Mutating a nanobody against a Sulfolobaceae SWIM-type domain-containing protein

The starting nanobody sat against a mostly helical surface of its target, a SWIM-type domain-containing protein from Sulfolobaceae, using mainly CDR2. All structures here were modeled, so every binding effect is a prediction rather than a measurement.

Target: MLYVSRNGKVRINYLKREDSLLIAKGEVASSSKPNVFHKVEIVYSFEKKYLIRGSCDCEISSFYGICKHQLMLLYVSLRARKKISKTL

Starting nanobody: EVKLVESGGGLVQPGGSLRLSCAASGSSSFLLVMGWYRQTPGKQRDLVADILFDELSFYGDSVKGRFTISRDNTKNTVYLQMNSLKPEDTAVYYCYGSRGFTEEYWGQGTQVTVSS

Folding the sequences together gives this model.
Amino acid sequence: MLYVSRNGKVRINYLKREDSLLIAKGEVASSSKPNVFHKVEIVYSFEKKYLIRGSCDCEISSFYGICKHQLMLLYVSLRARKKISKTL
Amino acid sequence: EVKLVESGGGLVQPGGSLRLSCAASGSSSFLLVMGWYRQTPGKQRDLVADILFDELSFYGDSVKGRFTISRDNTKNTVYLQMNSLKPEDTAVYYCYGSRGFTEEYWGQGTQVTVSS
């Protein structure tokens, strides 16, 4: 586990930048089910400024392909990347 | 297409408090991220705080513990509660919003002055 958001809702297990891509994998707390975390993976393009790939094991992602959990992982990953880089 | 309107700035003594508000209006005016930047003359805008939905917030190091960001999505409004204000907090505070991480919107700015 590389990083946990301040409210504990987002846990980053893997975070790497490869050229213009940010690759993140982690867990995001369910809004509706206490103590449930969804497994989430994303690939974000700094060049295109959107998610080019994402997955989540929630029902919304299974139905629509994208969900708030992916956006939550991205938000934290973009901020944690800077903090992780500063610490190293 | 989205307009951000700030309020709540002004003059306050050191140690005092202010609460900034920023409402988003216009068609499709929901913004994923809303927040606040501040700028002093001759410097770039610095992130003060932002918030994704009403779930996740981030604070600049110099304001952590003193400022609290919050959001009311039913009113499309973000708030910044500023406590224990210092002269160093004197700046123009700009409301900021982002939709889909690609479209950025800025308010006109509100002056906050912390002085005896």

Numbering is sequential along each chain, with no antibody scheme. Binder V33, D50, L52, L56 and F58 gathered around the target's helical Y75, while E55 reached target lysines and F101 in CDR3 covered target L71 and L74. Each variant was compared with the best design so far, called the working design. All mutations are in the binder.

F58→I, in CDR2, had a strongly negative predicted effect. The phenylalanine had rested against target R79, with a backbone hydrogen bond to Y75. The variant could not be placed reliably, but a short, branched side chain probably lies along an arginine less well than a flat ring.

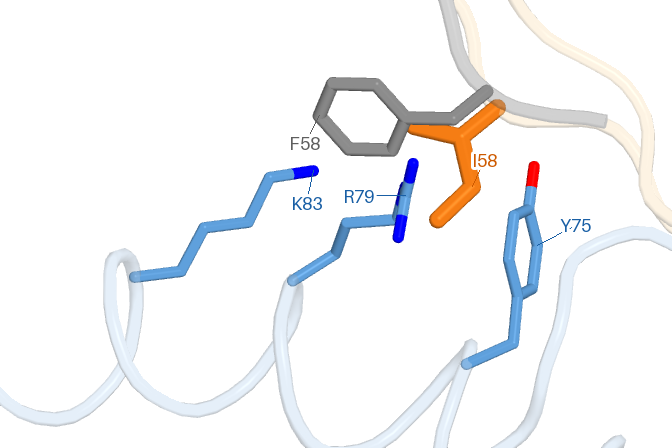
F58→I near target Y75, R79 and K83, with the old side chain gray, the new one orange and target residues blue. Only one of the repeated predictions is pictured each time, with dashes for its possible hydrogen bonds; some don't hold up in repeat predictions, and the text doesn't count them.

With L52→I, also in CDR2, predicted affinity decreased sharply. Leucine had nestled against target M72 and Y75, and no dependable binding mode emerged with its isomer. Since the two are similarly hydrophobic, shape likely mattered here.

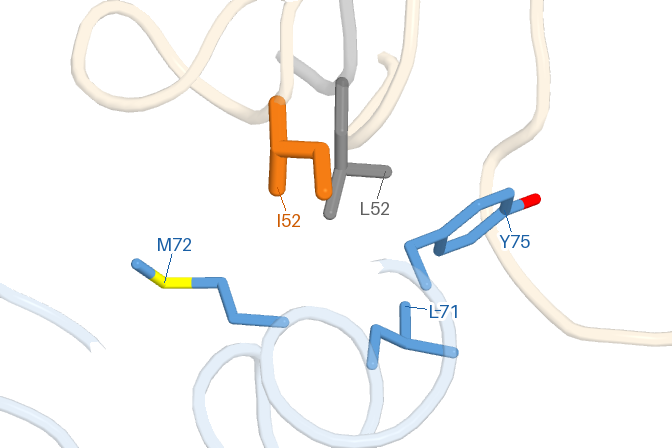
L52→I beside target L71, M72 and Y75.

F58→E scored about level with the working design and was not kept. Glutamate still lay against target R79, although binder D50 lost its backbone hydrogen bond to Y75. A negative charge near R79 and K83 may have offset the missing ring, though no salt bridge appeared.

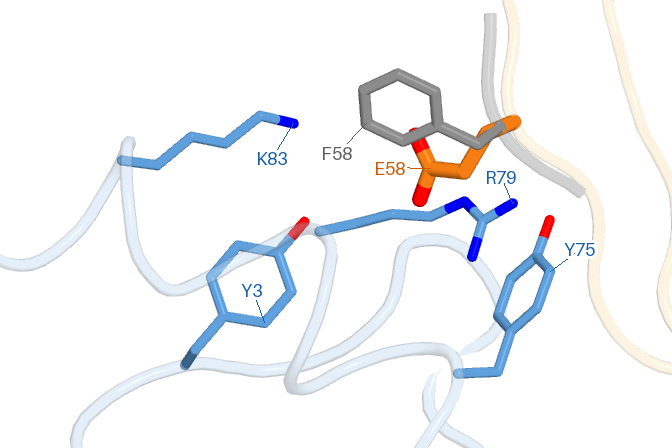
F58→E with target Y3, Y75, R79 and K83.

I51→N ranked lower. This CDR2 isoleucine had only grazed target Y75, and the variant's placement was uncertain, so the contacts don't explain the result.

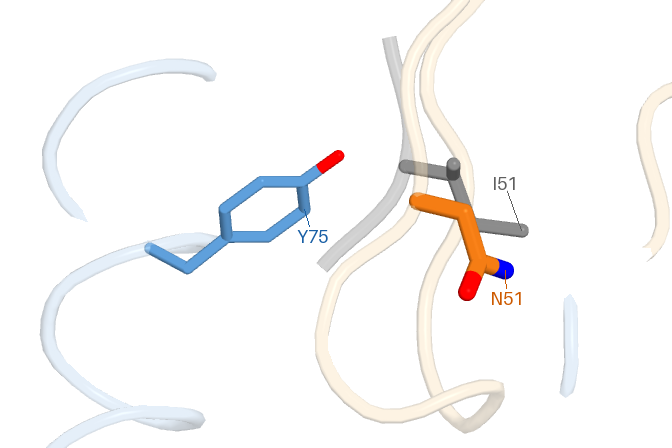
I51→N near target Y75.

For F101→Y in CDR3, the predicted effect was negative. The original ring had covered the target's helical L71 and L74. The model settled on no clear arrangement, but an added hydroxyl could be costly to bury among leucines.

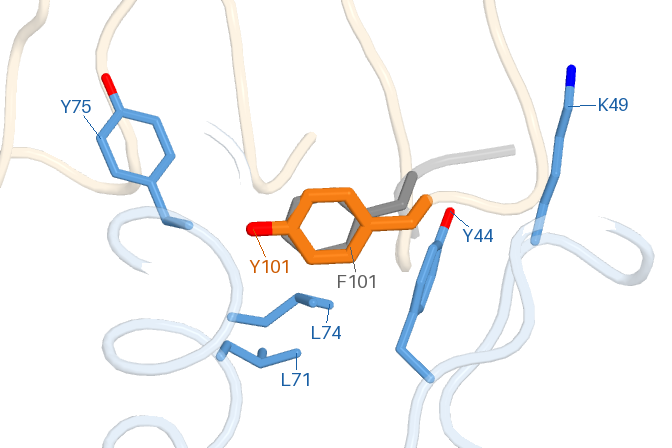
F101→Y among target Y44, K49, L71, L74 and Y75.

The CDR2 combination E55→L/S57→D/F58→R scored far below the working design. E55 had formed salt bridges with target K9 and K68 and a backbone hydrogen bond to N7, whereas S57 had hardly met the target. Leucine cannot pair with lysines, and arginine at 58 might repel target R79. With the changes bundled and no trustworthy complex, none could be singled out.

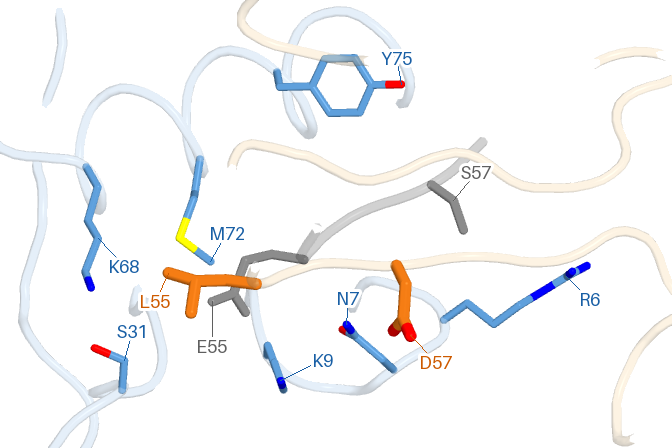
E55→L and S57→D with target R6, N7, K9, S31, K68, M72 and Y75.

F53→L was inferior by the score. The CDR2 ring had leaned on target K68, whose long carbon chain offers a nonpolar surface. Leucine may cover it less fully, though the variant's geometry remained unresolved.

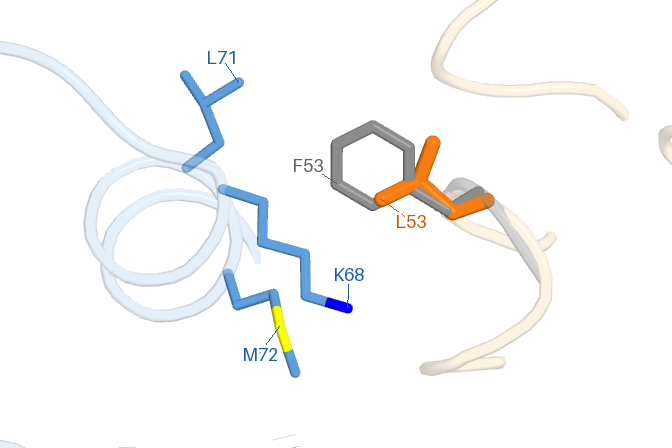
F53→L beside target K68, L71 and M72.

L52→S/F58→M/Y59→F, all in CDR2, ranked much lower and gave no reliable complex. The replaced residues had touched target M72 and Y75, R79, and R6, respectively. Small, polar serine could have left a gap at 52, but the other mutations may have contributed too.

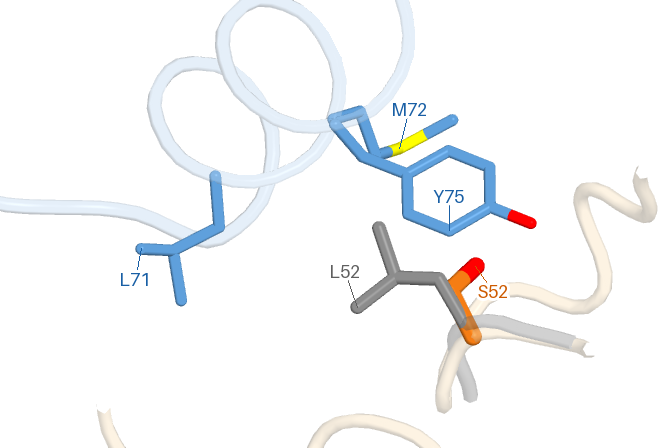
L52→S near target L71, M72 and Y75, with the variant overlaid on the earlier design's pose.

Predicted affinity fell steeply with L52→W, which also lacked a convincing placement. Tryptophan may have been too bulky for the space by target M72 and Y75. Together with the isoleucine result, this suggested a close fit to leucine's size and shape.

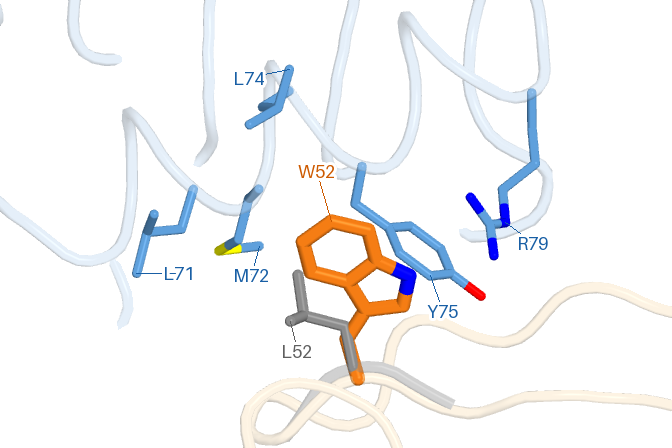
L52→W superimposed on the earlier design's pose, with target L71, M72, L74, Y75 and R79.

F53→E/E55→Q/S57→A was far inferior by the score. It removed both the ring against target K68 and the charge paired with K9 and K68. A new glutamate at 53 apparently could not compensate, but the complex was too uncertain to show which change mattered.

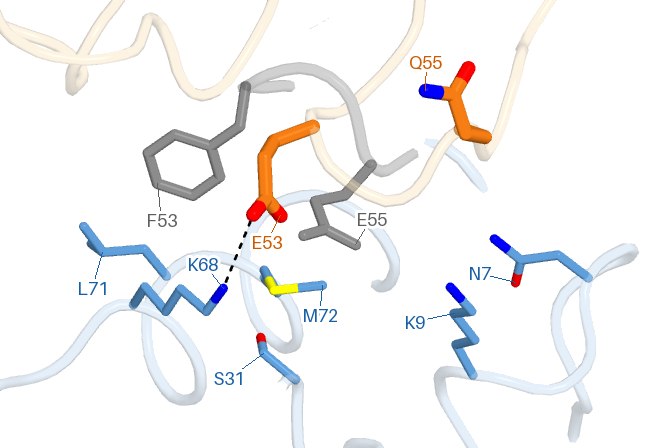
F53→E and E55→Q with target N7, K9, S31, K68, L71 and M72.

F58→W had a strongly positive predicted effect and became the working design. Tryptophan retained the contact with target R79 and the backbone hydrogen bond to Y75, while also reaching Y3 on a strand and A80 and K83 on the helix. Its broader ring probably covered surface that phenylalanine had left exposed. Elsewhere, binder F101 picked up target L51, and binder T102 left target K49.

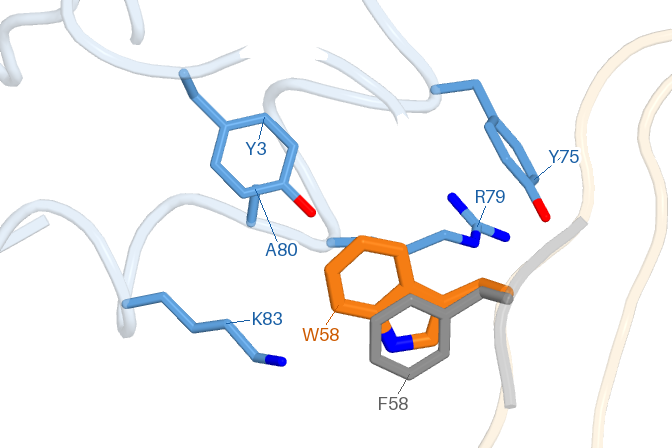
F58→W among target Y3, Y75, R79, A80 and K83.

D50→N, in CDR2, scored far below this working design. Aspartate had packed against and hydrogen-bonded to target Y75 while forming a salt bridge with R79. The variant had no well-defined binding mode, but asparagine is almost the same size, which points to the lost charge.

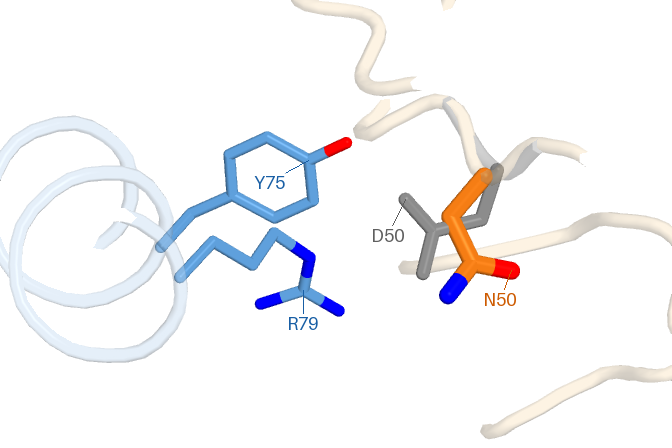
D50→N by target Y75 and R79, with the variant placed on the earlier design's pose.

With L32→I/S57→A/W58→E, predicted affinity decreased greatly. Position 32 in CDR1 and position 57 remained marginal contacts. Glutamate at 58 touched target Y75 and R79 but gave up Y3, A80 and K83, and binder L56 lost target V10 and V76. Losing tryptophan was the likeliest cause, since glutamate alone had only matched phenylalanine.

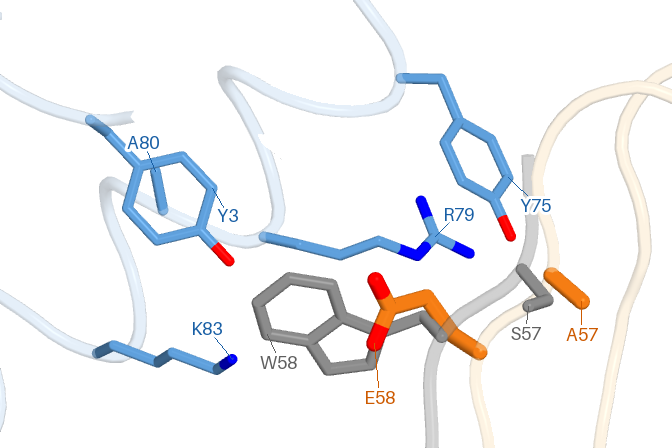
W58→E and S57→A with target Y3, Y75, R79, A80 and K83.

L32→H/S57→T/Y59→D ranked higher and was carried forward, alongside W58. Histidine packed on target L71, which leucine had only brushed, while threonine stayed peripheral. Y59 had lacked a stable contact in the working design, and aspartate there formed a salt bridge with R6 in a target loop. Binder F53 also gained target M72, and F101 gained Y75 and a backbone hydrogen bond to Y44, though it left Y50. Added packing and charge pairing may both have helped, but no mutation was tested alone.

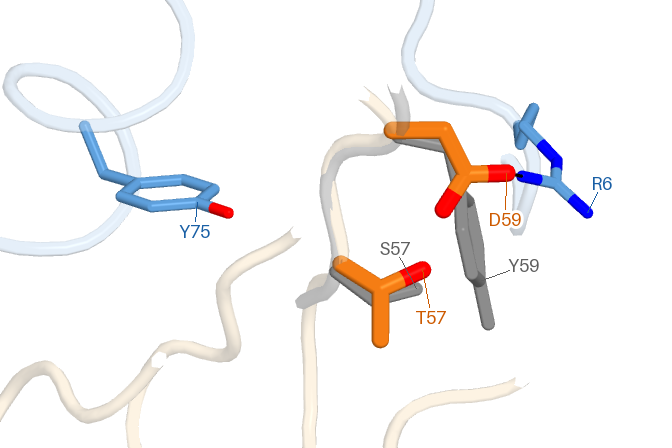
S57→T and Y59→D near target R6 and Y75.

The predicted effect of L56→E/T57→Y/F101→P was strongly negative. Glutamate hydrogen-bonded to target S5 and tyrosine to R6, but position 56 lost its contact with M72. Proline touched only target K49, whereas F101 had spanned Y44, L71, L74, Y75 and L78. Binder H32, V33 and W58 also lost packing. The new hydrogen bonds seemingly could not repay so much lost nonpolar contact.

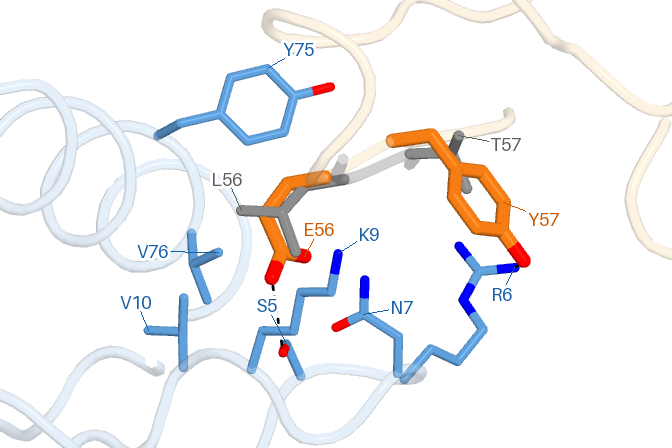
L56→E and T57→Y with target S5, R6, N7, K9, V10, Y75 and V76.

G100→F, in CDR3, scored above the working design and was kept. Glycine had scarcely reached target L71, while the new ring packed against both L71 and I66 in a nearby loop. It probably extended the hydrophobic contact where there had been no side chain.

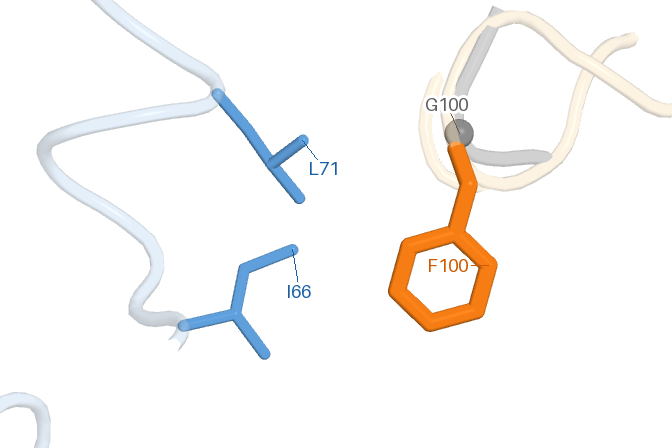
G100→F beside target I66 and L71.

The best design overall combined L32→H/S57→T/F58→W/Y59→D/G100→F. It ranked far higher than the start, and its interface was predicted with confidence.

Final nanobody: EVKLVESGGGLVQPGGSLRLSCAASGSSSFLHVMGWYRQTPGKQRDLVADILFDELTWDGDSVKGRFTISRDNTKNTVYLQMNSLKPEDTAVYYCYGSRFFTEEYWGQGTQVTVSS

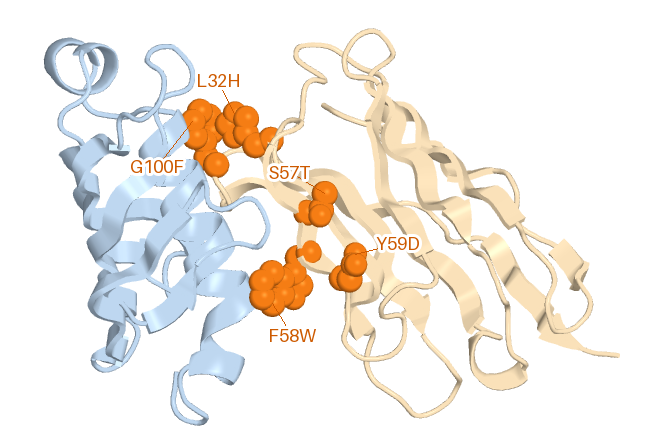
The whole final complex, with the target pale blue, the binder pale orange and side chains that differ from the start as orange spheres.

For this target, the predictions favor close nonpolar packing around Y75, L71 and M72, flanked by acids facing its basic residues. On the binder, that means leucine at 52 and phenylalanines at 53, 100 and 101, with V33 and L56 also covering target Y75. Position 58 does best with tryptophan spanning target Y3, R79, A80 and K83. Aspartate at 50 pairs with target R79, and glutamate at 55 with K9 and K68, although 55 was only changed in combinations. H32, T57 and D59 are supported only as a group, and the D59 salt bridge was not evident in the final model.

The predictions argue against neutralizing binder D50, reshaping L52, shrinking F53 or W58, making I51 polar, adding a hydroxyl to F101, or trading hydrophobic coverage for hydrogen bonds at the edge of the site.